# Side-chain changes in a minibinder for a Bacteroidales DNA-binding protein

Target, a DNA-binding protein from Bacteroidales (possibly one domain): MSSLPSGVRLVALLNEHLGDIMSRERTNTASIHLYCTGPYWVAFEYSAYQLRRAFPDSEVTPMRLFGYPFPVVMVSVTDRSLRSYARKHILRRDDKDYKQLAVPGLSLVDYRAWHAGEVKGLPLLNEKV

Starting binder, 63 residues: KFKIKFDEHDAKAFISLDLKNAIEEANEYLKGGNPSKEDIEKIEEIFKDFRKSKEFILSQIPN

Computed backbone of the complex, before any changes:
């Protein structure tokens, strides 16, 4: 599995774990949960917001997915950038395909504003019906 | 659990992300300005993997 192309790993992550990932983010106050796709690591929702603020060169990918009724914001960083971060910081978890960073909690009001801004350009579900 | 399918817009975003990461990784092998044969082979492998990822992502778009 770890030798598969990143797109295969990303689709598998979404199909198999998105529900659990989103549930984890609902209670997240001070962690960045990162999931490996090979050359890059992805985080979602509150973890994505925290990752974007900690990694200025991160990439933000807002999306609407068939089979999931809400917009999702994903942020990614390269494995190289994450390794550079890990030389200067202790990770809360450091597993092969999952990492957890401890970060100071950020404002939920600011997170929700950021999330709304990132998904603003996506078509609304009502407009597609 | 449930199936998630991309639309074309999502697929383009994922392919763009993969391409950006492939270029950044390849550039690390080029920084010295005189890449070895092994460096060139590694760069070729990076883009081979990108092309496989792109083909897979496109195959996931609903008809």
């Amino acid at each position: 599995m770890s030798s598969l192309p990143s797109g295969v790993r990303l689709v598998a992550l979404l199909n198999e774990h998105l529900g659990d990932i989103m549930s984890r983010e609902r209670t997240n106050t001070a962690s960045i949960h990162l999931y490996c796709t090979g050359p890059y690591w992805v985080a979602f929702e509150y973890s994505a917001y925290q990752l974007r603020r900690a990694f200025p060169d991160s990439e933000v990918t807002p999306m609407r997915l068939f089979g999931y009724p809400f917009p999702v914001v994903m942020v990614s960083v390269t494995d190289r950038s994450l390794r550079s971060y890990a030389r200067k910081h202790i990770l809360r978890r450091d597993d092969k395909d999952y990492k957890q960073l401890a970060v100071p909690g950020l404002s939920l009001v600011d997170y929700r504003a950021w999330h709304a801004g990132e998904v603003k350009g996506l078509p609304l579900l009502n407009e597609k019906v | 659990k449930f199936k998630i399918k991309f639309d074309e817009h999502d697929a383009k975003a994922f392919i763009s992300l993969d391409l950006k990461n492939a270029i950044e990784e390849a550039n690390e092998y080029l920084k010295g300005g005189n890449p070895s044969k092994e460096d060139i082979e590694k760069i070729e492998e990076i883009f081979k993997d990108f092309r496989k990822s792109k083909e897979f992502i496109l195959s996931q778009i609903p008809n």

The site combines a target helix carrying Gly7, Val11 and Leu14, strands carrying Tyr40, Glu59 and Met63, and a loop around Phe66. The binder meets it with an N-terminal loop and two helices. All structures and shifts in binding here come from computation, not experiment. Each variant is built on, and compared with, the incumbent, the best design so far.

## The binder's loop and helices

Q: Binder Phe6 rests against target Val11 and Leu65. What does tyrosine in place of Phe6 do?

A: It is predicted to weaken binding. The variant cannot be placed reliably, but a hydroxyl plausibly suits these nonpolar neighbours poorly.

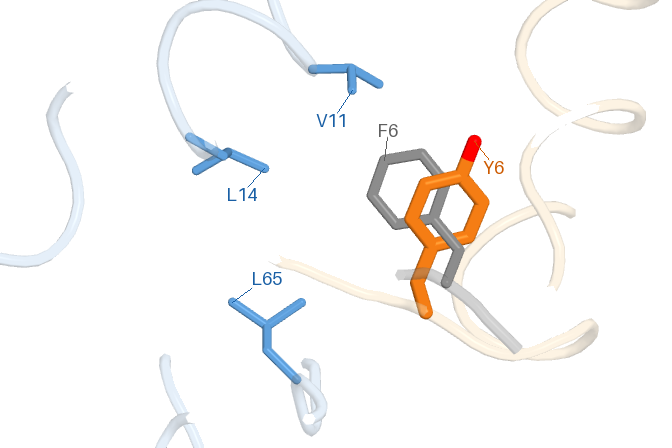
Tyrosine (orange) in place of Phe6 (gray), with target Val11, Leu14 and Leu65 (blue). In every panel, a dashed line is a polar contact in that particular model; a bond that most other predictions lack is treated as absent in the text.

Q: Binder Asp18 hydrogen-bonds to target Ser6 and Tyr40, and binder Ser53 to the target's Gly7 backbone. What about glutamate in place of Asp18 with histidine in place of Ser53?

A: Predicted binding is reduced, and the binding geometry is uncertain. Either larger side chain could be responsible.

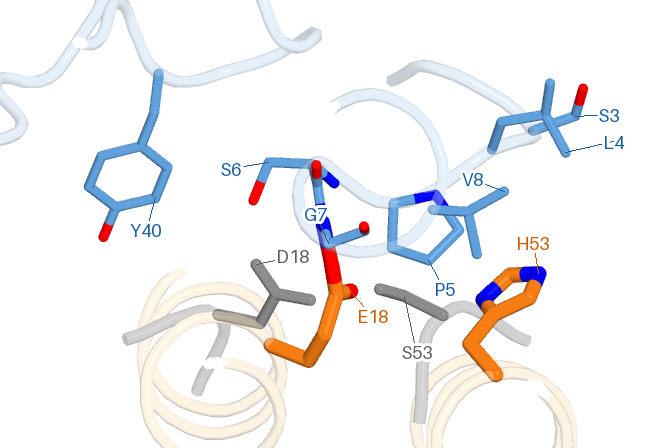
Glutamate and histidine in place of Asp18 and Ser53, near target Ser6, Gly7 and Tyr40.

Q: Asn21, in the binder's first helix, touches target Tyr40. How does phenylalanine in place of Asn21 fare?

A: A predicted gain makes this the incumbent. The ring reaches target Tyr40, Glu59, Ser76, Val77 and Thr78, probably covering the strands better. Binder Glu25 also takes over from Glu28 in pairing with target Arg80.

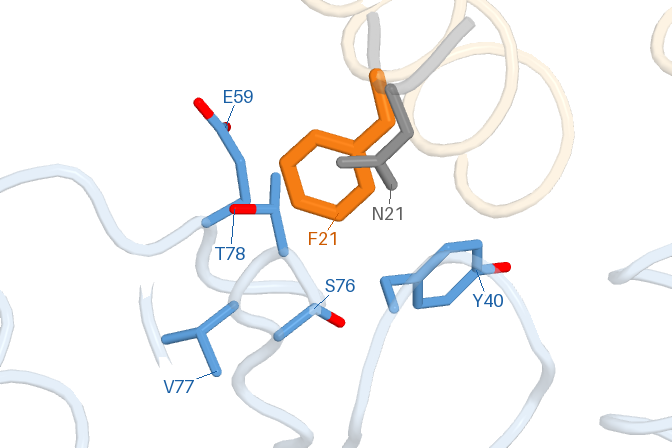
Phenylalanine in place of Asn21, with target Tyr40, Glu59 and Ser76 to Thr78.

Q: Binder Glu25 now forms that salt bridge. What follows from lysine in place of Glu25?

A: This is expected to be a weaker binder. Lysine finds no lasting partner, and losing the bridge apparently outweighs relief of a repulsion between binder Glu24 and target Glu59.

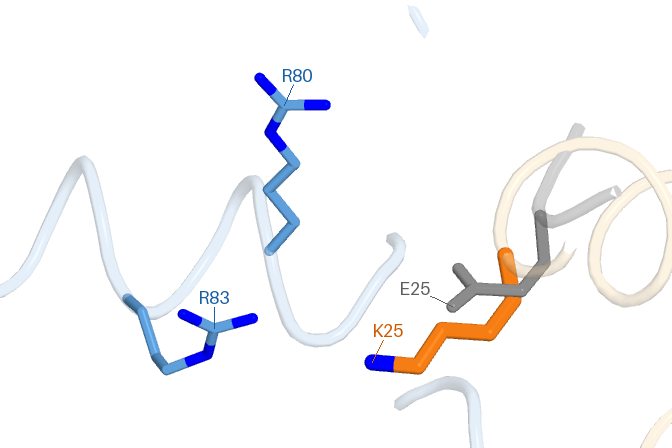
Lysine in place of Glu25, near target Arg80 and Arg83.

Q: In the binder's second helix, Glu45 makes no consistent contact, while Phe56 covers target Gly7, Val8 and Val11. What about tryptophan in place of both?

A: The predicted loss is large, with no dependable model of the complex. Crowding at position 56 is plausible, though neither change is isolated.

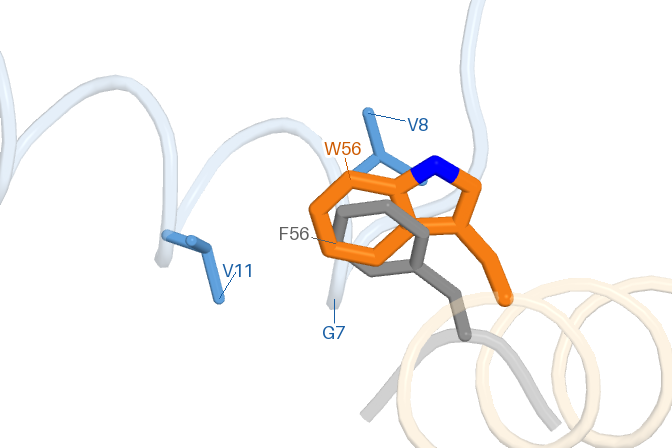
Tryptophan in place of Phe56, with target Gly7, Val8 and Val11.

## The target's loops and strands

Q: Binder Lys5 lies against target Phe66, their backbones hydrogen-bonded, and binder His9 touches target Pro123. What do histidine in place of Lys5 and valine in place of His9 do?

A: Predicted binding is essentially unchanged, so the incumbent stays. Histidine preserves the Phe66 interactions, valine lets go of Pro123, and binder Gln60 meets target Val11.

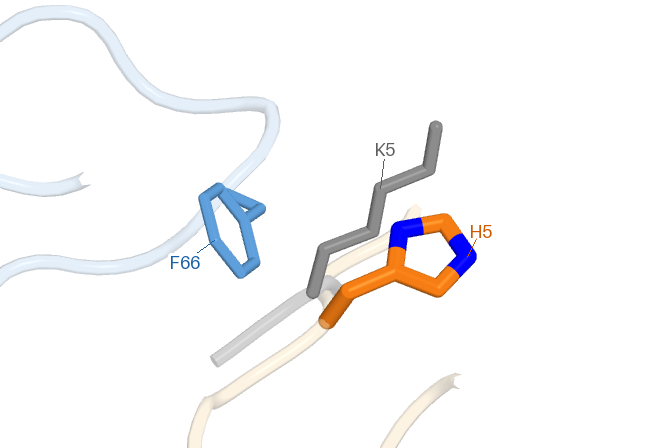
Histidine in place of Lys5, beside target Phe66.

Q: Binder Lys3 only grazes target Asn15. How does asparagine in place of Lys3 compare?

A: It is about level by the score and is not kept. Asparagine merely brushes target Asn15 and Phe66, suggesting a peripheral position, although binder Phe14 picks up target Met74.

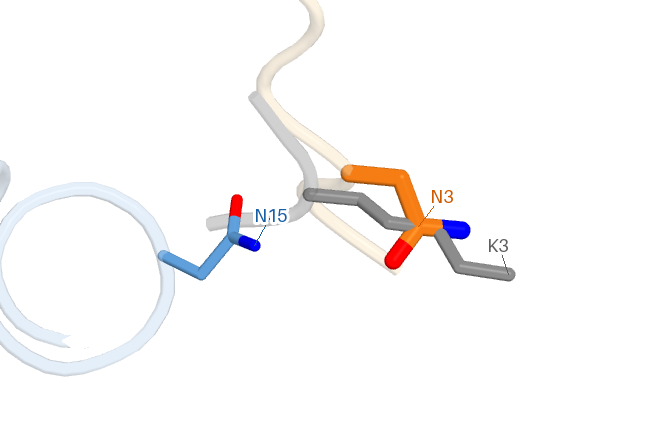
Asparagine in place of Lys3, near target Asn15.

Q: Ala13, in the binder's first helix, scarcely reaches target Thr61. What about methionine in place of Ala13?

A: Predicted binding hardly moves, and alanine stays. Methionine meets target Met63, perhaps offset by binder His9, Leu17 and Phe21 losing target Pro123, Ser76 and Val77, respectively.

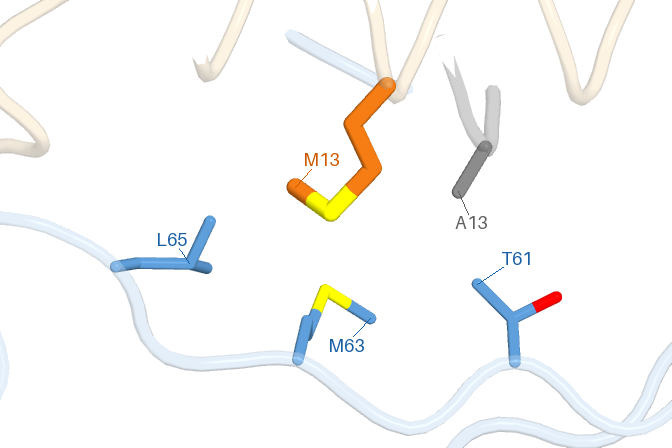
Methionine in place of Ala13, with target Thr61, Met63 and Leu65.

Q: Binder Leu17 sits among target Tyr40, Glu59 and Ser76. What happens with tyrosine in place of Leu17?

A: The change is predicted to weaken binding greatly. No trustworthy placement emerges; the long, rigid ring may not fit where leucine does.

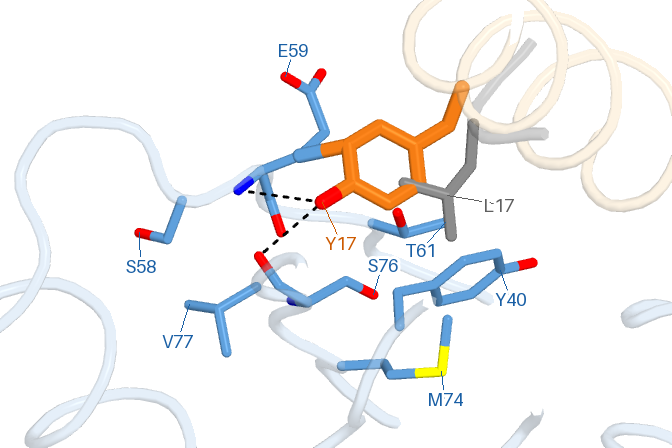
Tyrosine in place of Leu17, with target Tyr40, Glu59 and Ser76.

## Near the binder's two ends

Q: Binder Asp7 leans on target Phe66. What does threonine in place of Asp7 do?

A: Predicted binding is greatly improved, giving a new incumbent. Threonine still touches Phe66, while binder Phe6, Phe14 and Pro62 gain contact with target Leu65, Met74 and Phe66, respectively. Removing a charge beside the ring may help, though the local contact alone does not explain so large an effect.

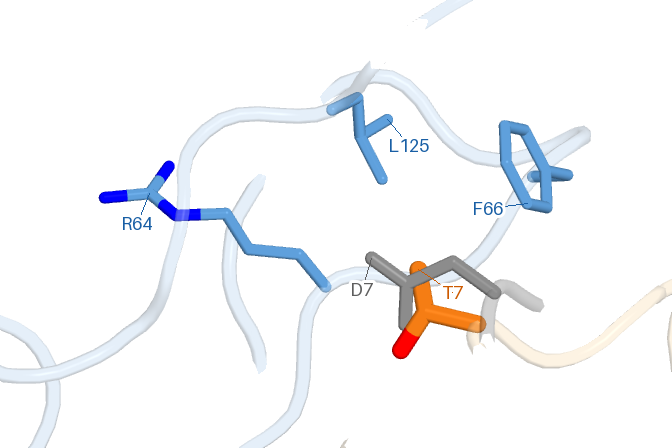
Threonine in place of Asp7, with target Arg64, Phe66 and Leu125.

Q: Binder Lys5 meets target Phe66 through packing and a backbone hydrogen bond. What does threonine in place of Lys5 do?

A: It is inferior by the score. The hydrogen bond survives without the packing, and binder Phe2 loses target Asn15, Leu18 and Gly19, although binder Phe6 gains target Leu14. A short, beta-branched side chain may shift the loop.

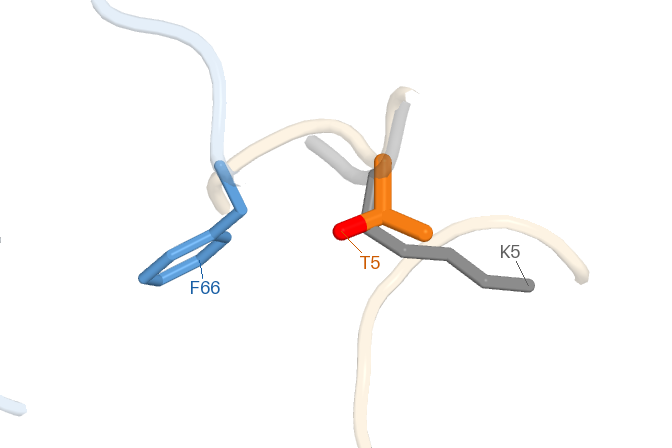
Threonine in place of Lys5, beside target Phe66.

Q: With binder Phe6 against target Val11 and Leu65, how does alanine in place of Phe6 fare?

A: A large predicted loss follows. Alanine only skims target Leu65 and Phe66, probably leaving a hydrophobic gap. Binder Phe2 also loses its backbone bond to target Asn15, and binder Phe14 parts from target Met74.

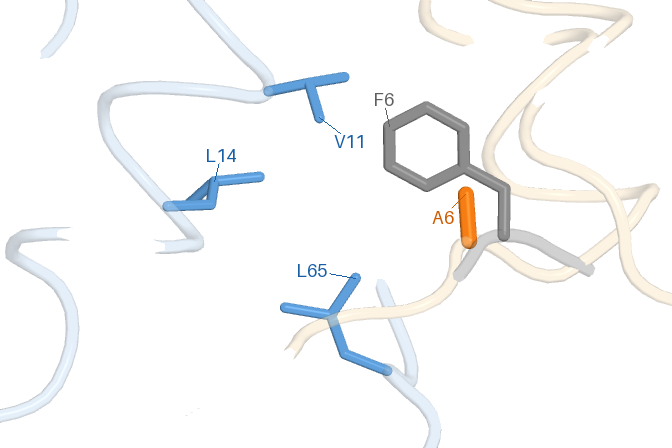
Alanine in place of Phe6, with target Val11, Leu14 and Leu65.

Q: Binder Ile57 covers target Gly7, while the binder's terminal Asn63 has no regular partner. What about glutamine in place of Ile57 with isoleucine in place of Asn63?

A: A much weaker binder is expected, with no reliable bound arrangement. Lost nonpolar cover over Gly7 could be the cause, but the changes cannot be separated.

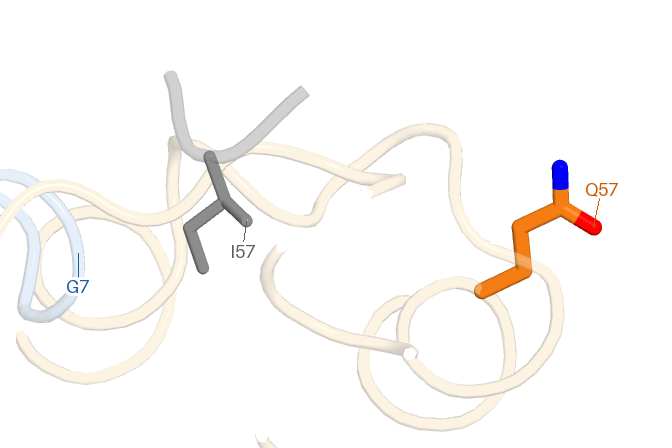
Glutamine in place of Ile57, overlaid on the earlier design's pose beside target Gly7.

Q: Binder Phe2 touches target Leu18, Gly19 and Tyr68 and bonds to the Asn15 backbone. What follows from leucine in place of Phe2?

A: It is predicted to strengthen binding and is carried forward. Leucine keeps the backbone bond and trades Gly19 for packing against Asn15, while binder Gln60 reaches target Val11. The smaller side chain may settle more easily here.

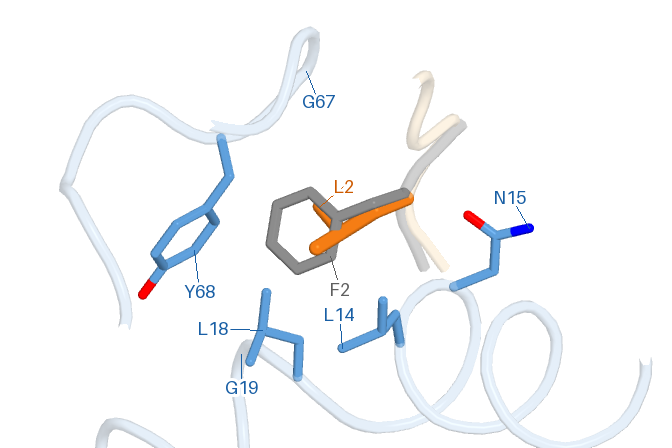
Leucine in place of Phe2, with target Asn15, Leu18, Gly19 and Tyr68.

## The target's N-terminal region and its surroundings

Q: Binder Asp18 hydrogen-bonds to target Ser6 and Tyr40. How does phenylalanine in place of Asp18 compare?

A: Predicted binding is about the same, so aspartate stays. The ring lies against target Ser6, Gly7, Leu10 and Tyr40, perhaps compensating for the lost hydrogen bonds. Binder Asp49 replaces Ser53 in bonding to target Ser6, and binder Leu17 loses target Tyr40.

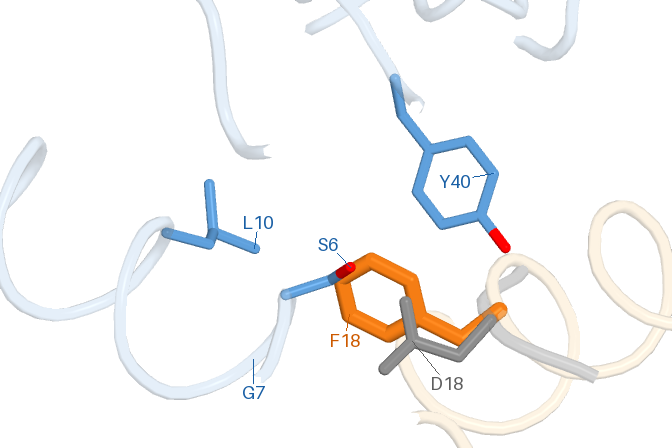
Phenylalanine in place of Asp18, with target Ser6, Gly7, Leu10 and Tyr40.

Q: Binder Phe14 contacts target Leu10, Thr61, Met63 and Met74, and binder Asp18 retains its hydrogen bonds. What about leucine in place of Phe14 with histidine in place of Asp18?

A: The variant is superior by the score and becomes the incumbent. Leucine gives up only Met74; histidine bonds to target Ser6 and rests on Tyr40, which binder Leu17 leaves. Binder Phe6 gains target Leu14, and binder Ser53 bonds to the target's Ser6 backbone. Combining polar and packing contacts may help, but neither change can be credited alone.

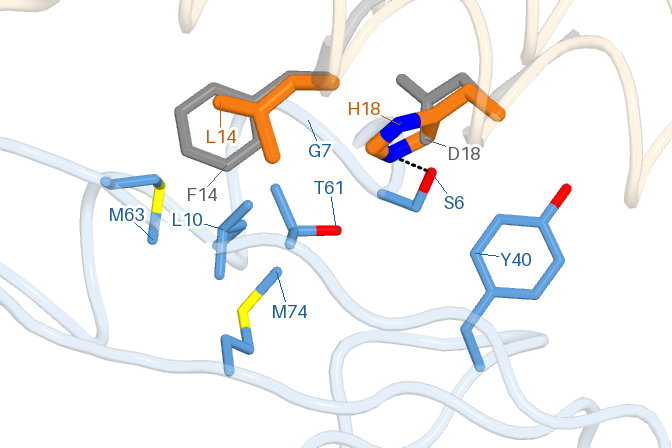
Leucine and histidine in place of Phe14 and Asp18, with target Ser6, Leu10, Tyr40 and Met63.

Q: Binder Lys5 engages target Phe66, and binder Lys52 touches target Pro5. What do glutamine in place of Lys5 and alanine in place of Lys52 do?

A: There is no clear predicted gain or loss, probably because these contacts persist, including the backbone bond. The incumbent stays.

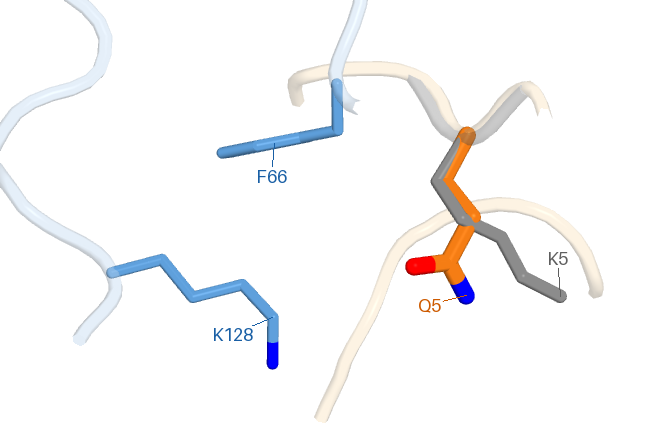
Glutamine in place of Lys5, with target Phe66 and Lys128.

## The whole interface

The best design overall: KLKIKFTEHDAKALISLHLKFAIEEANEYLKGGNPSKEDIEKIEEIFKDFRKSKEFILSQIPN

It carries Leu2, Thr7, Leu14, His18 and Phe21, is confidently modelled, and is expected to be a far stronger binder than the start.

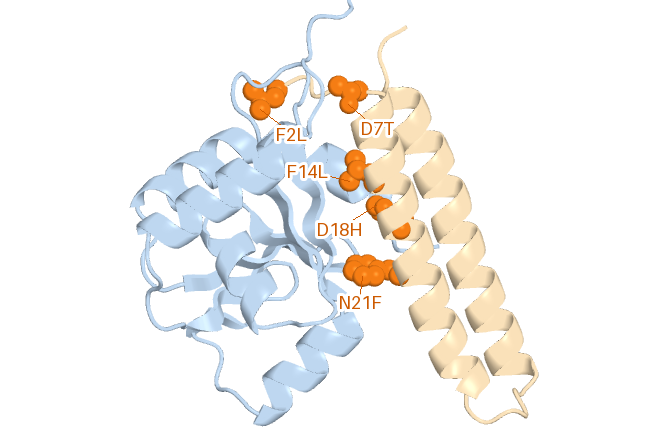
The final complex, with the target pale blue, the binder pale orange and changed side chains as orange spheres.

In the binder's N-terminal loop, the predictions favor backbone hydrogen bonds to target Asn15 and Phe66, supported by leucine at position 2, phenylalanine at 6 and threonine at 7. Position 5 accepts lysine, histidine or glutamine, all of which lie against target Phe66.

Along the first helix, they favor leucine at 17, phenylalanine at 21 across the target's strands, glutamate at 25 opposite target Arg80, and the pairing of Leu14 with His18. In the second helix, they support keeping nonpolar Phe56 and Ile57 against the target's helix, although that evidence comes from paired changes.

They disfavor shrinking or hydroxylating binder Phe6, threonine at 5, tyrosine at 17 and lysine facing target Arg80. Extra contact alone, as at binder positions 13 and 18, need not improve predicted binding.